Interviewer: The surface in question belongs to an exonuclease from Halobacteriales. It is a patch of loops, strands and helices that mixes nonpolar and charged side chains, and the binder covering it is a nanobody.

The target sequence is: MFRGLDAAGGEADPVVKVADRRTFEGTVSVYLREGVTAVVADRQTRVRDTGEQVAAAGVVDSVEVVEWPEHVRDPPESAVAADALGLYDEFIDAVDAEPLVPFFETRSGAGSADRVVDLPAICVAYRVDGELAGLYPRWRDGHHDSIEDCLRALCTGERLRNLRPG

The starting nanobody is: EVQLVESGGGLVQPGRSLTLSCAASGFTVSSYDMGWYRQAPGKQRELVAAIFKEDIYYIDSVRGRFTISRDNAKNSIYLQMNSLRPEDTALYYCARFDYPDDGILDVDYWGQGTQVTVSS

Backbone model:
Amino acid sequence: MFRGLDAAGGEADPVVKVADRRTFEGTVSVYLREGVTAVVADRQTRVRDTGEQVAAAGVVDSVEVVEWPEHVRDPPESAVAADALGLYDEFIDAVDAEPLVPFFETRSGAGSADRVVDLPAICVAYRVDGELAGLYPRWRDGHHDSIEDCLRALCTGERLRNLRPG
Amino acid sequence: EVQLVESGGGLVQPGRSLTLSCAASGFTVSSYDMGWYRQAPGKQRELVAAIFKEDIYYIDSVRGRFTISRDNAKNSIYLQMNSLRPEDTALYYCARFDYPDDGILDVDYWGQGTQVTVSS
């Protein structure tokens, strides 16, 4: 006889869902770019809404949504550009020899600029005690950790950390 | 029409080399990001090596042993596989990346695959 088949009649023990919704100690930053297609805007909206929902539900300590430009020059010409370059440098260090392409792209700058960094339409960073612990999207040993994977982890309690401790 | 045709697979002993080729038609290989994936029995398909514009990517297990390259004159990409190991046994696929947005990566065309078997 199959155990747990009868939740109403008491014939067998019910199948018990023992896992609580997982919470993540840490903060999430969502970086969104303006000037995107309708398909990308729909995805940006889903990420924003999910972030608000998980923050309200206490799944993470906080969620911050930050807009960033399509590209930034190095050296930077504004505080916004400087902040974005600082994030890029942090991300490139965190992925340790893994590329951030094609999600972030770096090209040679014109004239006196060292480089231009093209920023993705959607990027999510997860931090624990101020240290980067997750980054989406990225490559991880042949696997694409996508924005959709990040959303799934937030909604279902799957692992959100995808970076080695530093 | 876009087509990707892989060749060069086979049965080899550990420590030997193979060169995989992917002949492309219907587009110019220099205009697209491209890569090699593999699928071992019972596993999901995984990226092995890719050319992303000016950047080349390898997974850790093949870095230093495999080399991806592009020949624009032959409209082809290659995977040179040296020091082959039994764990490299897989069906190898050529892929063309579609990049409709910076946060979204897709493969819009796959080849049919070429089998590589590394065994004593």

Designer: Every structure and binding outcome here is computed, not measured. Numbering runs sequentially along each chain, without an antibody scheme. Each mutant is made from, and compared with, the best design so far, which is the baseline.

Interviewer: What is the expected affinity change for F52Y, in the binder's CDR2?

Designer: A large predicted decrease. F52 rests against the target's V101, P102 and W139, and with tyrosine the binder has no reliable placement. The added hydroxyl may be hard to accommodate among these nonpolar neighbours.

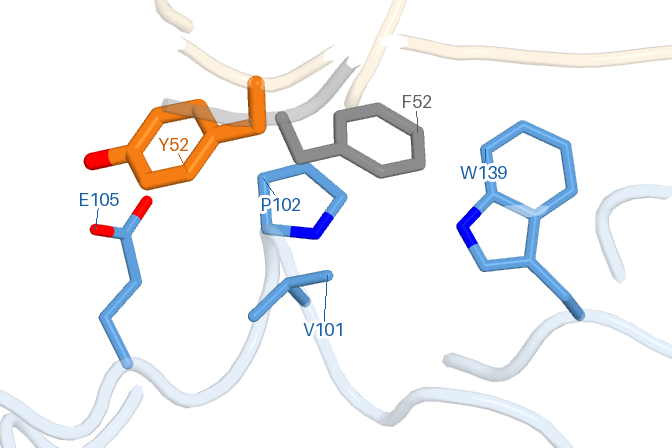
F52Y, with the old side chain gray, the new one orange, and target residues V101, P102, E105 and W139 blue. Each close-up shows one of several predicted models, with close polar atoms joined by dashes; a bond that most other predictions lack is treated as absent in the text.

Interviewer: Is Y57Q, also in CDR2, an improvement over the baseline?

Designer: No, it is predicted to be a long step backward. Y57 lies against the target's E98 and P99 and hydrogen bonds to E98 and the G142 backbone. The mutant has no dependable pose. Glutamine can form hydrogen bonds, but presumably lacks the ring's reach and flat surface.

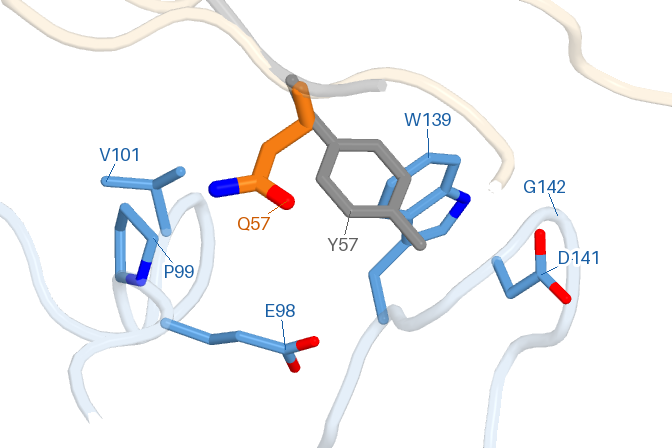
Y57Q with target residues E98, P99, W139 and G142.

Interviewer: Does I59K improve recognition of the target?

Designer: No, predicted recognition worsens sharply. I59, in CDR2, only grazes the target's D141 and G142. Lysine might seem a natural partner for that aspartate, yet no convincing complex emerges. Such light contacts do not explain the loss.

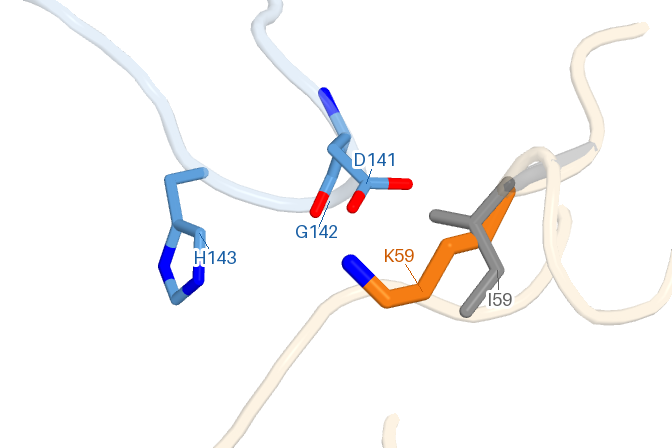
I59K laid onto the earlier pose, with target residues D141, G142 and H143.

Interviewer: Is I59T a favourable change?

Designer: No, it is predicted to be unfavourable, though less so than lysine. The light touch on the target's D141 and G142 again gives way to an uncertain pose. Both replacements are more polar than isoleucine, which may help support the binder's own structure.

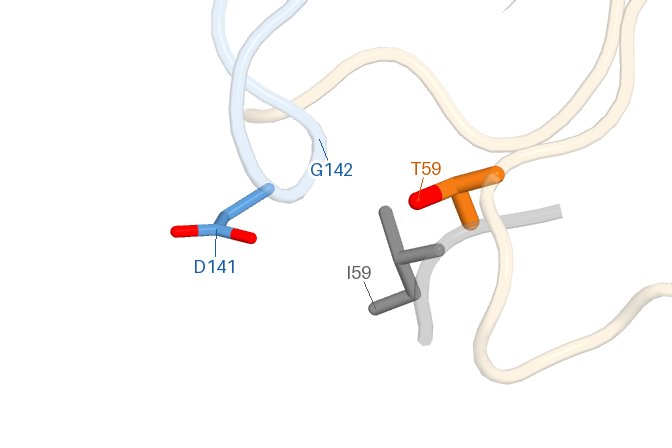
I59T with target residues D141 and G142.

Interviewer: How would binding shift with D33P, in CDR1?

Designer: It is expected to weaken greatly. The binder's D33 sits near the target's E105, so removing its charge could ease repulsion, but the mutant cannot be placed with confidence. Proline restricts the backbone and removes an amide hydrogen, which may cost more than that relief is worth.

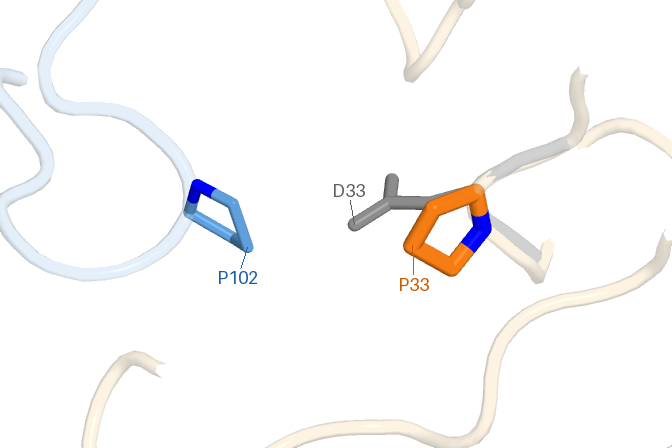
D33P laid onto the earlier pose, with target residue P102.

Interviewer: Should D55S, in CDR2, bind better or worse than the baseline?

Designer: Better, by the prediction, so it becomes the baseline. Serine keeps the aspartate's contact with the target's V101. Nearby, the binder's K53 loses its packing and salt bridge with target E105, while binder E54 comes against that glutamate. The binder's Y57 trades packing on target E98 for W139. A small neutral residue plausibly suits this acidic neighbourhood better.

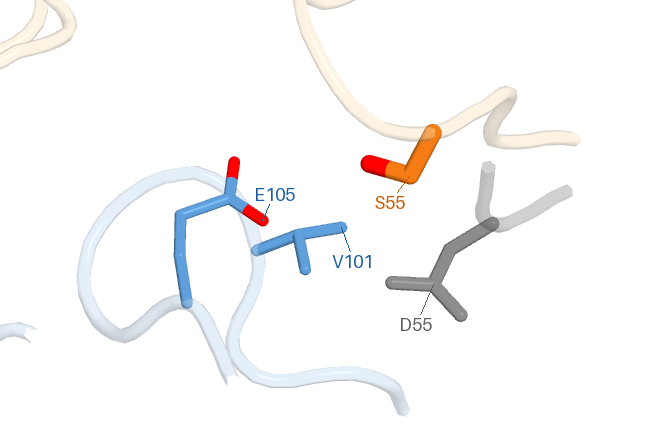
D55S with target residues V101 and E105.

Interviewer: With S55 in place, what affinity change is expected from F52Y?

Designer: A large computed drop. Phenylalanine now sits on the target's V101 and P102, and tyrosine again leaves the pose unresolved. The nearby serine apparently does nothing to accommodate the hydroxyl.

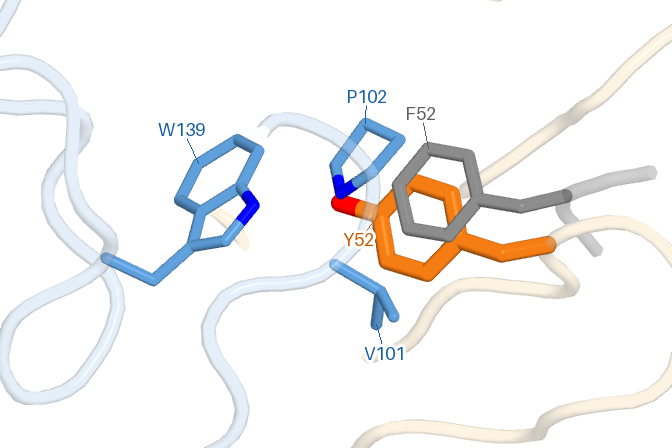
F52Y with target residues V101, P102 and W139.

Interviewer: Does Y99I, in CDR3, improve on the baseline?

Designer: No, it is a predicted step backward. Neither residue holds a steady target contact in this comparison. Elsewhere, binder L47 loses its packing against target G142, and binder E54 against target E105. The tyrosine may act indirectly, by shaping CDR3.

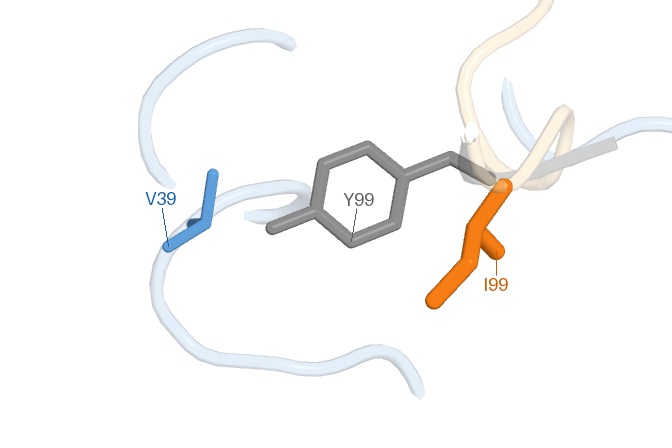
Y99I with target residue V39.

Interviewer: Does F52K confer better recognition?

Designer: No, modelled recognition is far poorer. The ring that covers the target's V101 and P102 is gone, and no trustworthy pose remains. A flexible, charged chain is probably a poor match for that nonpolar spot.

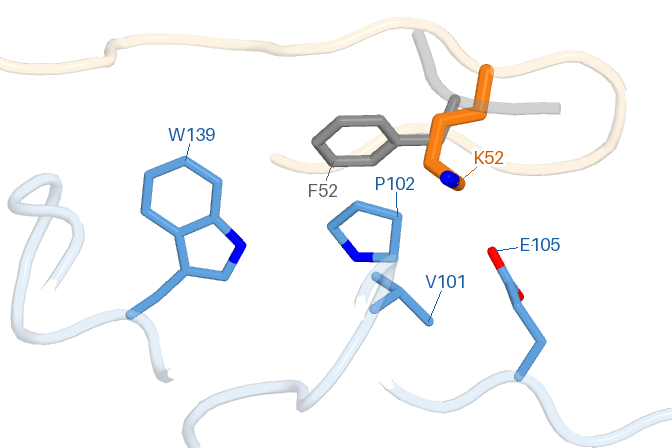
F52K laid onto the earlier pose, with target residues V101, P102, E105 and W139.

Interviewer: Is I104D, in CDR3, favourable for binding?

Designer: Yes, it is predicted to be highly favourable, and it joins D55S in the baseline. Isoleucine leans on the target's R43, whereas aspartate hydrogen bonds to the target's H144 and the backbone of I147. Binder E54 also gains contact with target R107, and binder D101 with target V39. Target I147 lies where a loop enters a helix, and exposed backbone amides in such places often welcome a carboxylate. That may outweigh the like charge of target E148 close by.

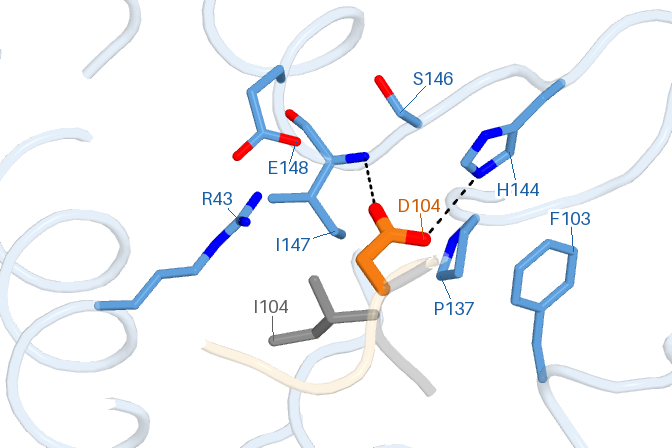
I104D with target residues R43, H144, S146, I147 and E148.

Interviewer: How would binding shift if CDR3 took on D101W?

Designer: It would likely weaken a great deal. The aspartate touches the target's V39, while tryptophan settles on the target's P102. The binder's Y99 and L105 both lose P102, and its S55 loses a hydrogen bond that it makes to target E105 in this baseline. The bulky ring seems to win its contact by displacing others.

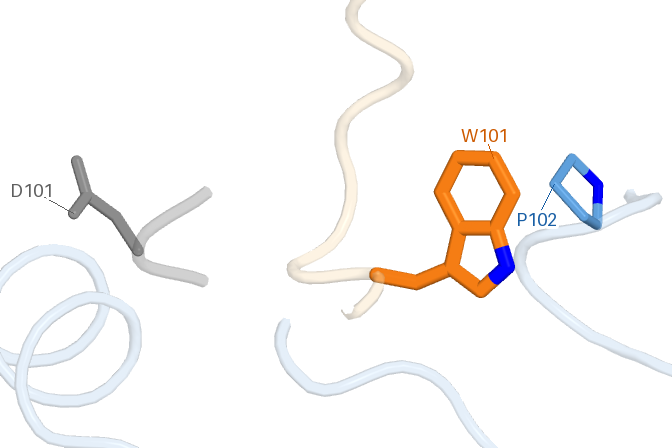
D101W with target residue P102, the old binder laid onto the new pose.

Interviewer: Should Y57F bind better or worse than the baseline?

Designer: Far worse, according to the prediction. Phenylalanine still lies against the target's P99 and W139, but the packing on E98 goes, as do the hydrogen bonds to E98 and the G142 backbone. Only the hydroxyl is removed, which suggests that those bonds are a major part of what tyrosine contributes.

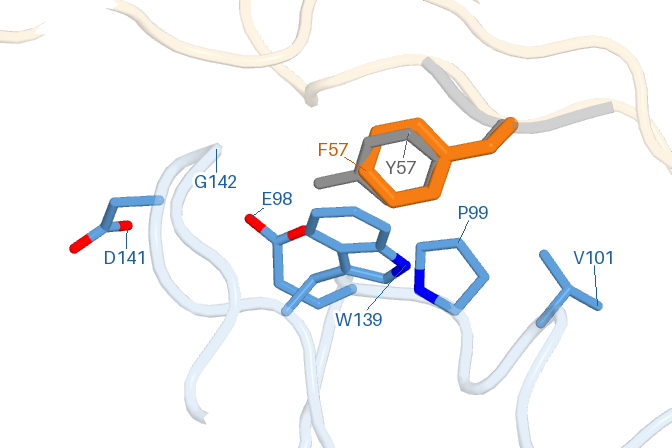
Y57F with target residues E98, P99, W139 and G142.

Interviewer: What is the expected affinity change for F52Y alongside both S55 and D104?

Designer: Once more, a steep predicted decrease. Packing on the target's V101 and P102 gives way to an unreliable placement. The same result in three backgrounds points to a local intolerance that gains elsewhere do not offset.

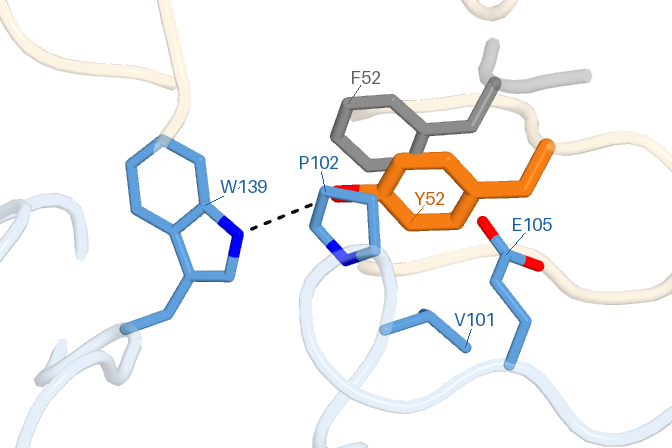
F52Y with target residues V101, P102, E105 and W139.

Interviewer: Is I56V, in CDR2, an improvement?

Designer: No, it is modelled as a major setback. Isoleucine only brushes the target's V101, and valine, one carbon smaller, makes no lasting contact. The contacts do not account for so large an effect.

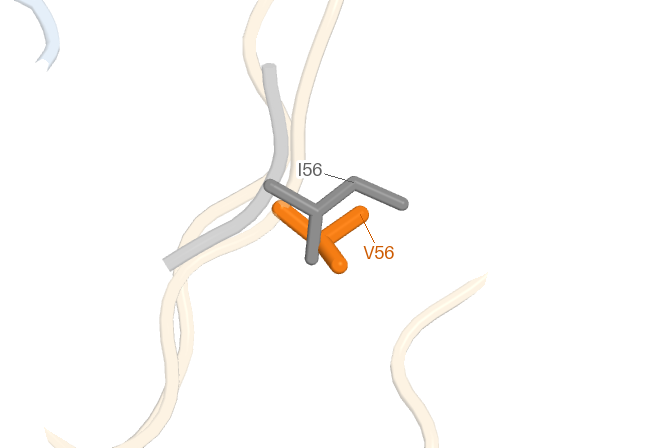
I56V, with no target residue close enough to be drawn.

Interviewer: Does F52V improve recognition?

Designer: No, predicted recognition falls a long way. Without the ring on the target's V101 and P102, the binder finds no clear pose. Valine is nonpolar but short, so, taken with tyrosine and lysine, it suggests that the site needs both size and a fully nonpolar side chain.

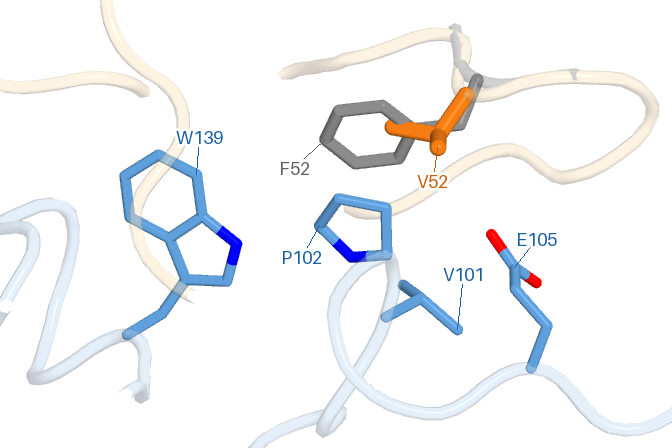
F52V laid onto the earlier pose, with target residues V101, P102, E105 and W139.

Interviewer: Is Y57S a favourable change?

Designer: No, it is strongly unfavourable in the prediction. Tyrosine spans the target's E98, P99, W139 and G142, while the serine mutant's placement is uncertain. Serine has a hydroxyl, but probably cannot carry it far enough, and it offers no ring for packing.

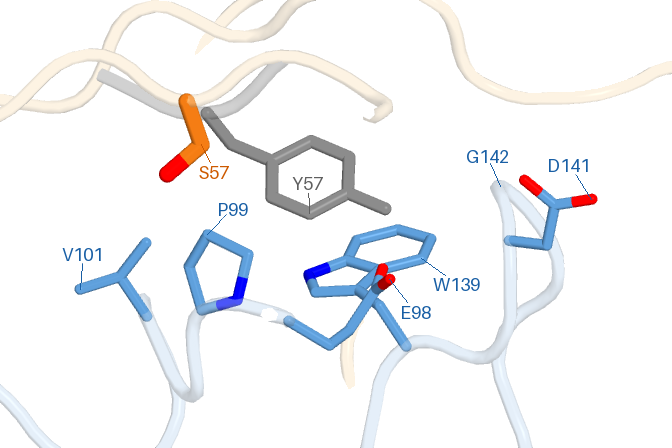
Y57S laid onto the earlier pose, with target residues E98, P99, W139 and G142.

Interviewer: How would binding shift with S55W?

Designer: It is expected to weaken severely. Serine touches the target's V101 and hydrogen bonds to E105. With tryptophan the binder adopts a different pose, and the new ring meets the target's V39, D42, R43 and R46. The original site likely lacks room for it.

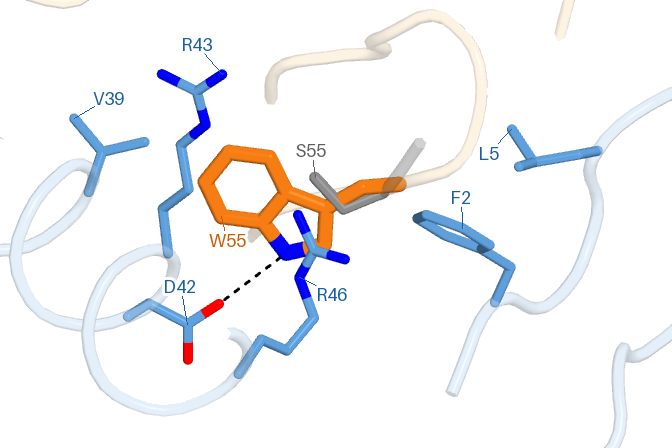
S55W with target residues V39, D42, R43 and R46, the old binder laid onto the new pose.

Interviewer: Should I56M bind better or worse than the baseline?

Designer: Worse, though the predicted loss is smaller than with valine. Methionine skims the target's V101 just as isoleucine does, and the binder's D60 comes near the like charge of target E98. Both replacements may disturb how CDR2 is supported, but the contacts offer little evidence.

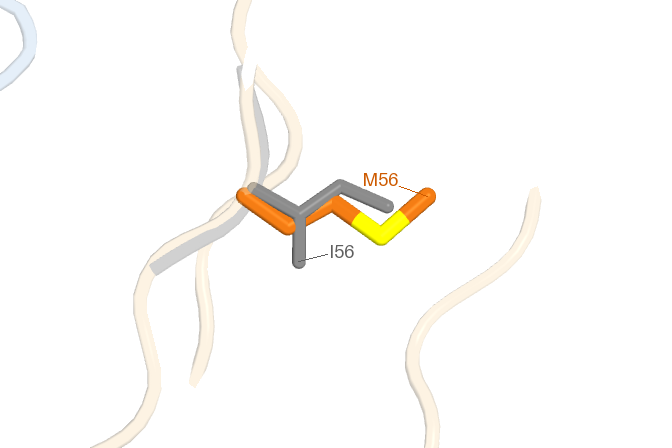
I56M, with no target residue near enough to be shown.

Interviewer: Which design ranks best overall?

Designer: The one carrying D55S and I104D. Its predicted binding is far better than the start's, and its interface is modelled with confidence.

Its sequence is: EVQLVESGGGLVQPGRSLTLSCAASGFTVSSYDMGWYRQAPGKQRELVAAIFKESIYYIDSVRGRFTISRDNAKNSIYLQMNSLRPEDTALYYCARFDYPDDGDLDVDYWGQGTQVTVSS

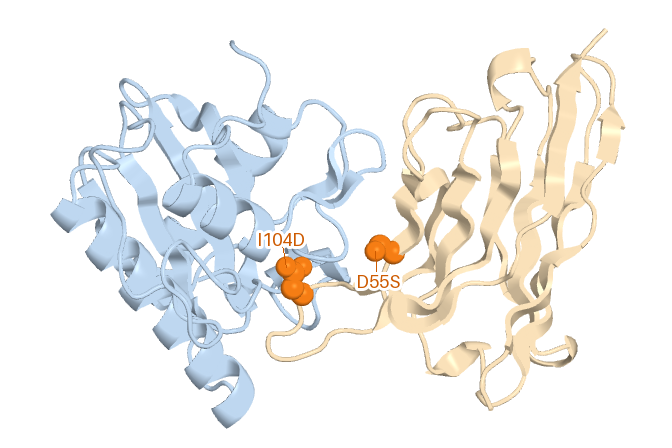
The whole final complex, target pale blue and binder pale orange, with the side chains changed by D55S and I104D as orange spheres.

Interviewer: What does this target want from a binder?

Designer: The predictions favour a nonpolar centre with well-placed hydrogen bonds around it. The binder needs phenylalanine at 52, over the target's V101 and P102. At 57 it needs tyrosine, with both the ring for target P99 and W139 and the hydrogen bonds to E98 and G142. Two binder leucines also lie on the target's W139, though no mutant tests them: framework L47, which bonds backbone to backbone with target G142, and L105, which also covers target P102, F103 and H144.

Around that centre, the predictions favour a small neutral residue at binder position 55, beside target E105, and aspartate at 104, to bond with target H144 and the I147 backbone. They also favour keeping the binder's I56, I59 and Y99, despite their sparse contacts. They argue against tryptophan at 55 or 101, proline at 33, and even the seemingly mild exchange of phenylalanine and tyrosine at 52 or 57.